# Side-chain replacements in a nanobody designed against cytidine deaminase

The target was a cytidine deaminase from the Terrabacteria group: MLTDELREKLIEAALEARRWAYAPYSGYSVGAALLTASGRIYDGVNVENASYPNTICAERVAVFKAVSEGEREFIAIAVVTSNGGAPCGACRQVLSEFGFDTIVLIADERRNLVAETTVGELLPRAFRKEQVVKETRASV

The starting binder was a nanobody (VHH) of 116 residues: QLQLVESGGGLVQAGGSMRLSCAASGSIDDDVMGWHRQAPGKQRELVAAILGDVTRLKDSVKGRFTISRDNTKNTVYLQMNSLKVEDTAVYYCARSSITPSDNAYWGQGTQVTVSS

The site comprised the target's A37–G39 turn, the hydrophobic residues L6, L35, I41 and I75, and the loop residues E73, F74 and D101. All three complementarity-determining regions (CDRs) of the nanobody met this surface, as did framework residues L46 and D59. Numbering is sequential along each chain and follows no antibody scheme.

All structures and effects on binding were computed, not measured. Each round altered the best design so far, called the parent sequence, and replacements were carried forward only if they improved on it.

## Round 1: R56Y

With R56Y in CDR2, the nanobody was predicted to bind much more weakly. The arginine had rested against target A37, F74, I75 and D101, hydrogen-bonding to the backbone of F74, I75 and D101. The variant could not be placed reliably on the target, perhaps because a rigid phenol cannot reproduce the bonds of a guanidinium group on a flexible stem.

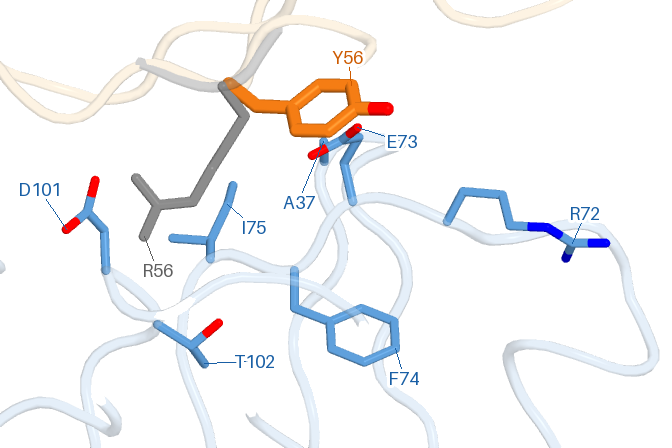
R56Y, with the variant laid onto the parent's pose, showing the old side chain in gray, the new one in orange and target residues including F74, I75 and D101 in blue. These views use one predicted model apiece and draw its polar contacts as dashes; only those that persist from model to model count as bonds in the text.

## Round 2: S96L

The CDR3 replacement S96L caused the modelled interface to deteriorate sharply. Serine had sat against target G39, whereas leucine yielded no dependable binding geometry. Because glycine lets a partner approach its backbone closely, there was probably little room for a larger, branched side chain.

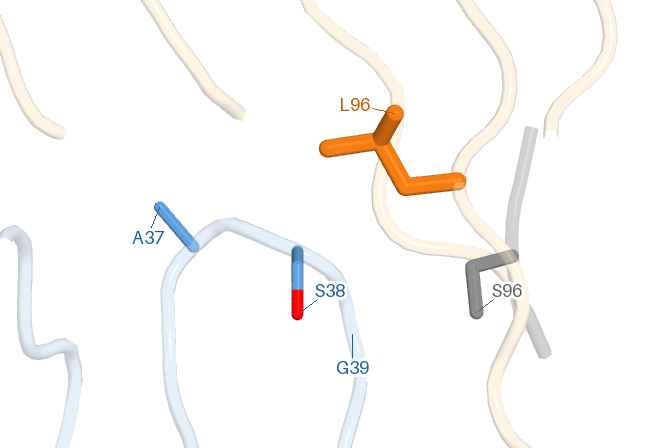
S96L beside target A37, S38 and G39.

## Round 3: R56P and S97T

Combining R56P in CDR2 with S97T in CDR3 weakened predicted binding. Proline cannot donate the hydrogen bonds that R56 had made to the target backbone, while S97 had only grazed target G39. Loss of the arginine was thus the likelier cause, although the replacements were not separated and the variant's placement was uncertain.

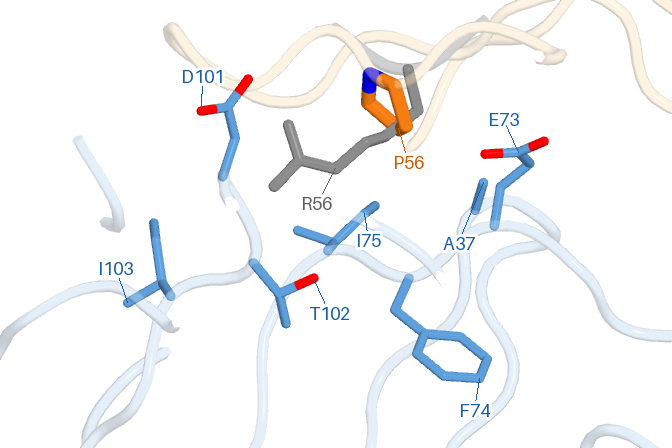
R56P with target A37, F74, I75 and D101.

## Round 4: A49K

The A49K variant, altered in CDR2, was predicted to bind far more weakly. The alanine's methyl group had met target A37, and with lysine no convincing complex emerged. A long, charged side chain may have been hard to accommodate at this small nonpolar contact.

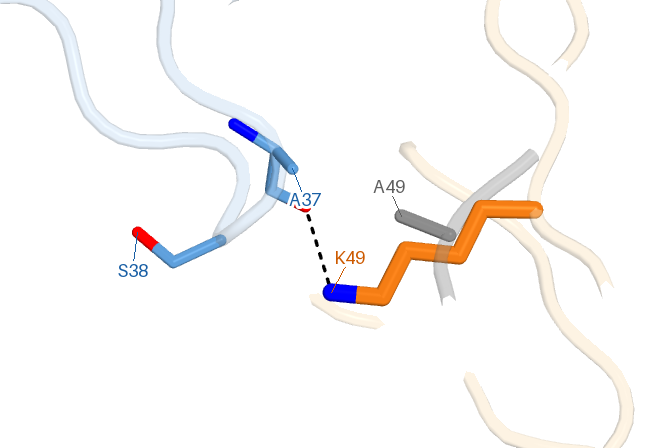
A49K next to target A37 and S38.

## Round 5: R56T

The modelled interface deteriorated greatly with R56T in CDR2. Threonine can form hydrogen bonds, but it was presumably too short to reach the backbone of target F74, I75 and D101 as arginine had. Its own contacts were unknown because the model settled on no trustworthy orientation.

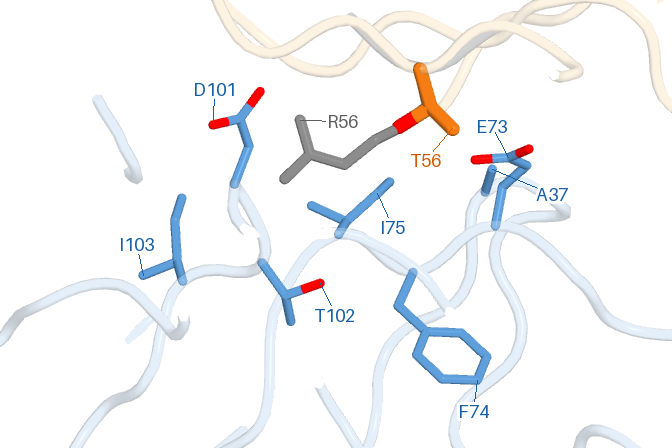
R56T, with the variant superposed on the parent's pose, near target F74, I75 and D101.

## Round 6: V32A

Shortening a CDR1 side chain through V32A made predicted binding much weaker. Valine had lain against target G39 and I75, linking the turn to the hydrophobic surface. The alanine variant could not be positioned with confidence, which suggested that valine's extra methyl groups helped seat the nanobody.

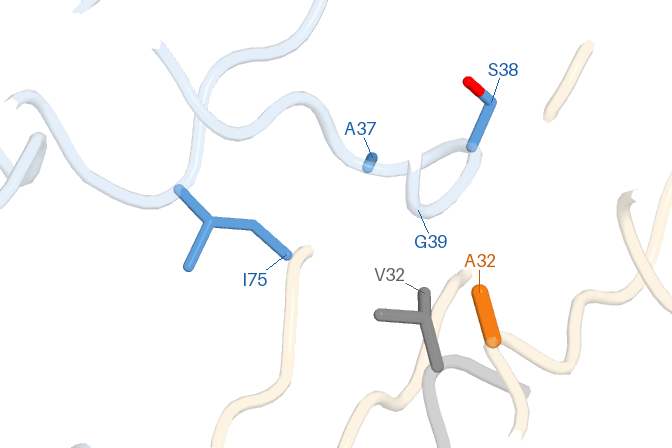
V32A facing target A37, S38, G39 and I75.

## Round 7: V32F and T99Y

When V32F in CDR1 accompanied T99Y in CDR3, the modelled interface deteriorated severely. V32 had fitted against target G39 and I75, and T99 had only brushed target K9. An aromatic ring might have overfilled the valine's space, but without a reliable complex or separate variants neither replacement could be held responsible.

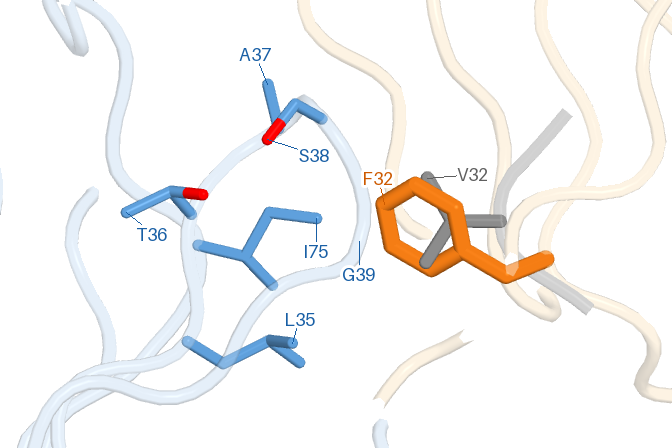
V32F among target L35, A37, G39 and I75.

## Round 8: L51F and S96H

A variant carrying L51F in CDR2 and S96H in CDR3 was predicted to bind much more weakly. L51 had made hydrophobic contact with target L6 and I75, and S96 had adjoined target G39. Either new ring could have crowded the interface, although the resulting arrangement was too uncertain to show this.

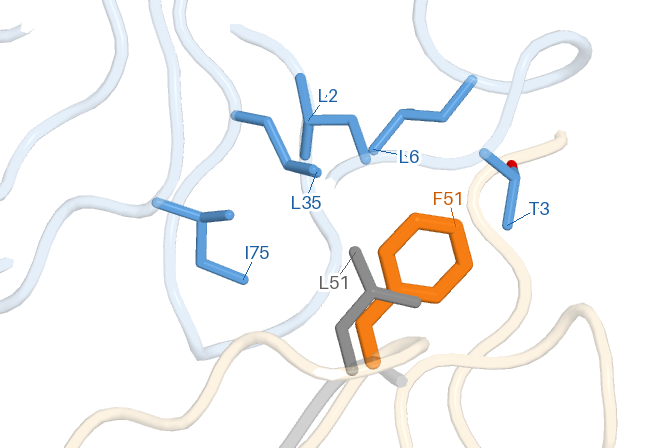
L51F with target L6, L35 and I75.

## Round 9: T55A

Predicted binding fell steeply with T55A in CDR2. Threonine had made no persistent contact with the target, yet the variant lacked a well-defined binding mode, so the contacts did not explain the result. The β-branched residue possibly supported the backbone shape that presented its neighbour, R56.

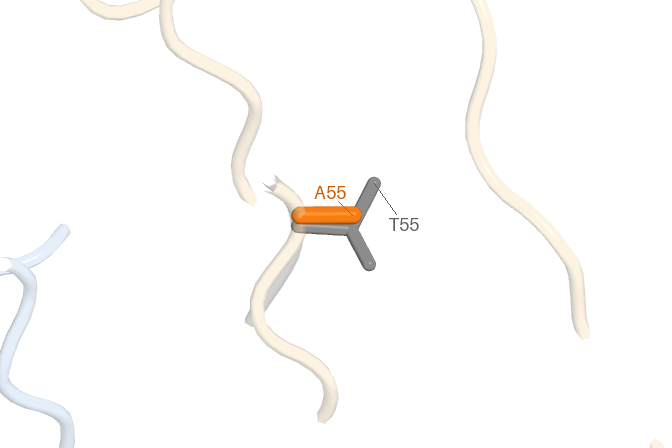
T55A, with no target residue close enough to be drawn.

## Round 10: P100R

With P100R in CDR3, the nanobody was predicted to bind far more tightly, and this variant became the parent sequence. Neither proline nor arginine touched the target consistently, so direct contacts did not account for the gain. Removing proline's ring may have freed the loop to adopt a more suitable shape, or the added positive charge may have complemented acidic target residues at a distance.

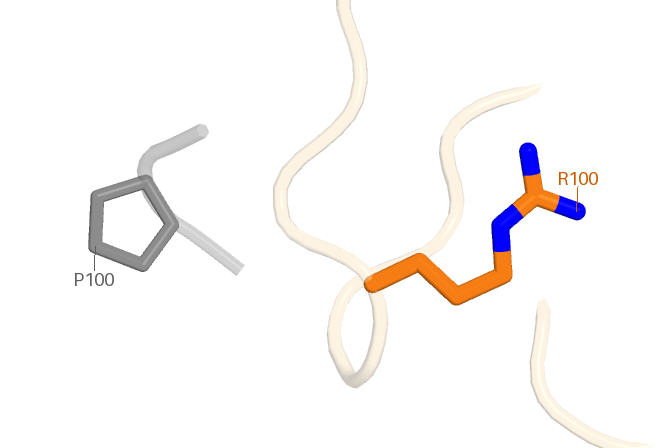
P100R, with the earlier binder laid onto the new pose and no target residue near enough to be drawn.

## Round 11: R56Q

Against the new parent sequence, R56Q in CDR2 made the modelled interface deteriorate substantially. Glutamine still touched target F74 and I75 and bonded to the F74 backbone, but it lost the hydrogen bonds to I75 and D101 and the packing against A37 and D101. Elsewhere, binder V54 reached target I103, binder R100 formed a salt bridge with target D43, and binder D59 no longer lay near the like-charged target E73. These changes apparently could not offset the loss of arginine's reach and bonding capacity.

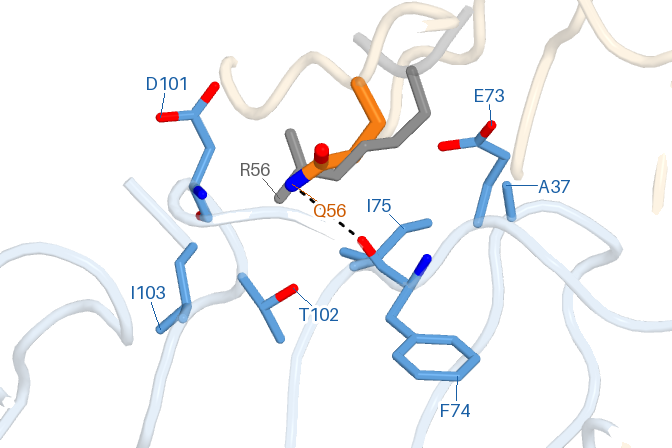
R56Q beside target F74, I75, D101 and I103.

## Round 12: A49L

The CDR2 replacement A49L led to weaker predicted binding. Leucine kept the contact with target A37 and extended to I75, while binder R56 lost its packing on I75 and its hydrogen bond to the target F74 backbone. The larger side chain therefore seemed to compete with R56 for space. As in round 11, pairing binder R100 with target D43 and separating binder D59 from target E73 did not compensate.

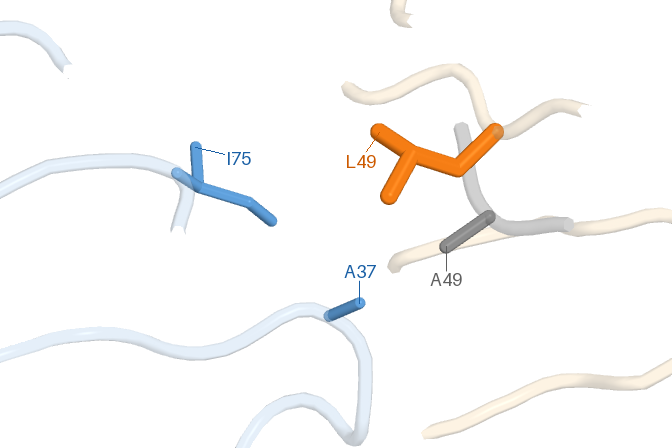
A49L with target A37 and I75.

## Round 13: D102G and A104K

The modelled interface improved when D102G and A104K were introduced together in CDR3, and both were carried forward. Neither original residue had engaged the target steadily. K104 now lay against target S38 and hydrogen-bonded to its backbone, G102 lightly touched target R40, and binder R100 gained a salt bridge to target D43. Lysine's reach and glycine's flexibility could each have helped, but their contributions were not isolated.

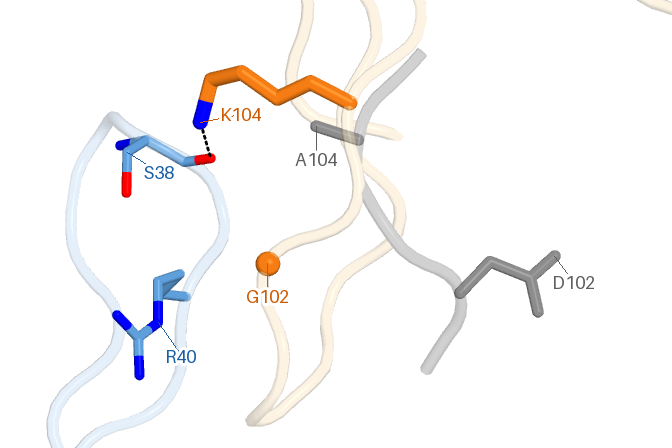
D102G and A104K near target S38 and R40.

## Round 14: D53F and S101N

Together, D53F in CDR2 and S101N in CDR3 gave a nanobody predicted to bind far more weakly. D53 had hydrogen-bonded to the backbone of target M1, whereas phenylalanine found no lasting contact. Binder position 101 skimmed target R40 both before and after. The lost polar interaction was the more evident explanation, though an effect of S101N could not be excluded.

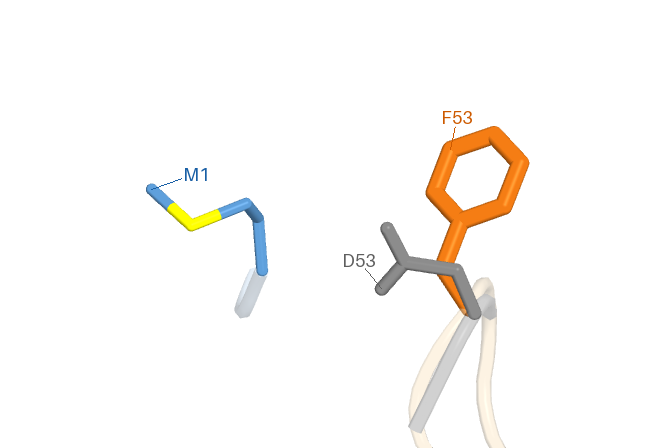
D53F beside target M1.

## Round 15: S97E

Predicted binding became tighter with S97E in CDR3, which joined the parent sequence. Glutamate, like serine, made only glancing contact with target G39, so the contacts left the improvement unexplained. A longer-range electrostatic effect or a shift in the loop's preferred shape was possible.

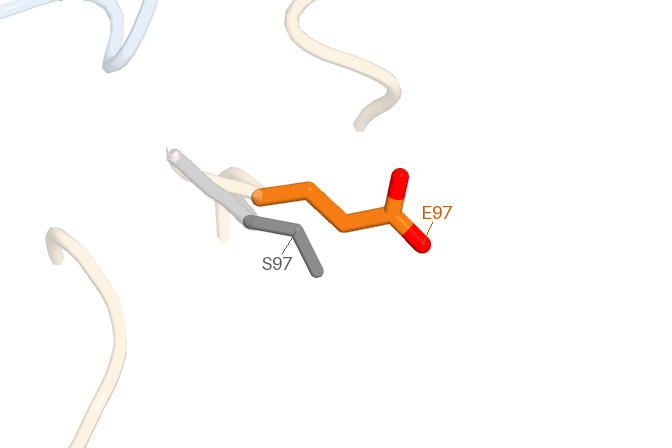
S97E, with no target residue close enough to appear.

## Round 16: V32G

The modelled interface deteriorated sharply after V32G in CDR1. Glycine retained neither of valine's contacts with target G39 and I75. Binder L51 moved from target L6 to L35 and A37, binder D53 bonded to target M1 through its backbone instead of its side chain, and binder D59 lost its salt bridge with target K129. Together with round 6, this suggested that valine's bulk kept the surrounding interface in register.

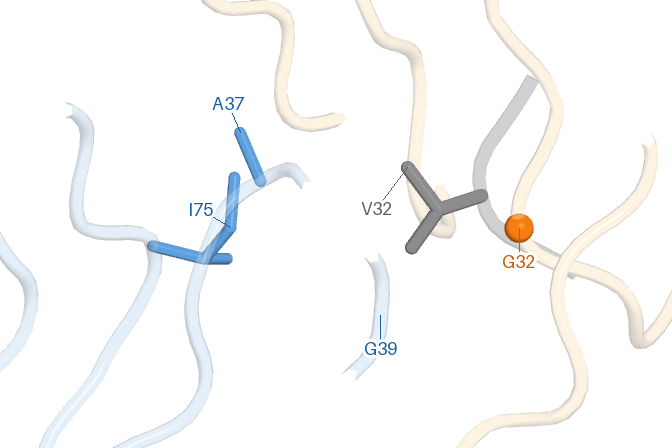
V32G opposite target A37, G39 and I75.

## Round 17: R100W and G102Q

The CDR3 pair R100W and G102Q was predicted to weaken binding greatly. Tryptophan preserved the hydrogen bond from its own backbone to target R40 and spread across target A13, I41 and D43, but the salt bridge to D43 disappeared. Glutamine pressed against target R40, where glycine had only brushed S38, G39 and R40. The added packing may have been outweighed by the lost charge pair, reduced loop flexibility, or both.

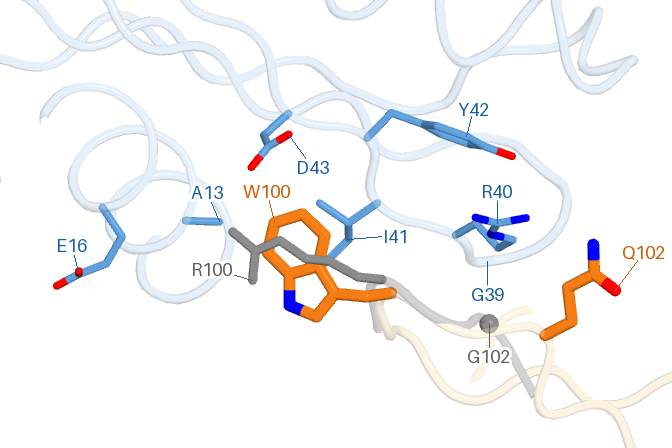
R100W and G102Q with target A13, R40, I41 and D43.

## The resulting design: S97E, P100R, D102G and A104K

The best design overall came from round 15 and was predicted to bind far more tightly than the starting nanobody: QLQLVESGGGLVQAGGSMRLSCAASGSIDDDVMGWHRQAPGKQRELVAAILGDVTRLKDSVKGRFTISRDNTKNTVYLQMNSLKVEDTAVYYCARSEITRSGNKYWGQGTQVTVSS

Its complex was modelled with confidence, and all of its replacements lay in CDR3. In that loop, S96 and K104 hydrogen-bonded to the backbone of target S38. The loop's own backbone bonded to target K9 through I98, to the backbone of target G39 and I41 through T99, and to target R40 through R100.

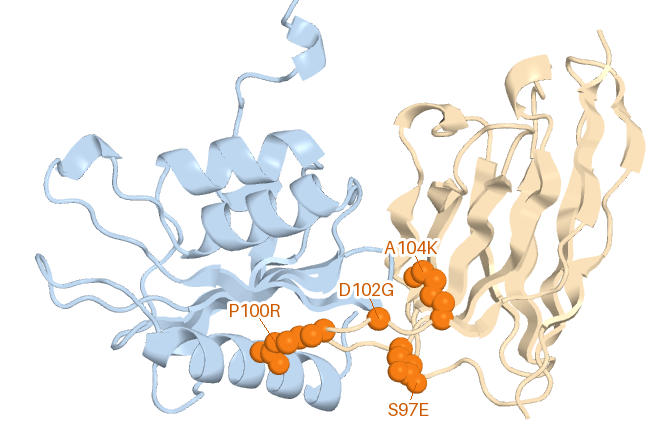
The whole final complex, with the target in pale blue, the binder in pale orange and the side chains changed by S97E, P100R, D102G and A104K as orange spheres.

## What the predictions favored

The predictions favored modest aliphatic side chains over the target's turn and hydrophobic surface. Binder V32 covered target G39 and I75, binder L46 and A49 met target A37, and binder L51 and I98 together covered target L6, L35, I41 and I75. Beside this patch, arginine at binder position 56 outperformed every alternative tried, probably because it could span the backbone of target F74, I75 and D101. In the final model it also paired with the charge of D101.

In CDR3, the preferred combination was glutamate at 97, arginine at 100 within reach of target D43, and glycine at 102 together with lysine at 104 beside target S38. Contacts explained these preferences only in part, and they did not explain the preference for threonine at binder position 55.

The changes to avoid in the binder were shrinking V32, enlarging A49 or S96, and replacing R56. Every variant that introduced an aromatic side chain also fared worse, including the one that lost the bond from binder D53 to target M1, although most carried a second replacement. Overall, the models favored a close fit at the A37–G39 turn, flanked by polar groups able to reach the target's exposed backbone, over added bulk.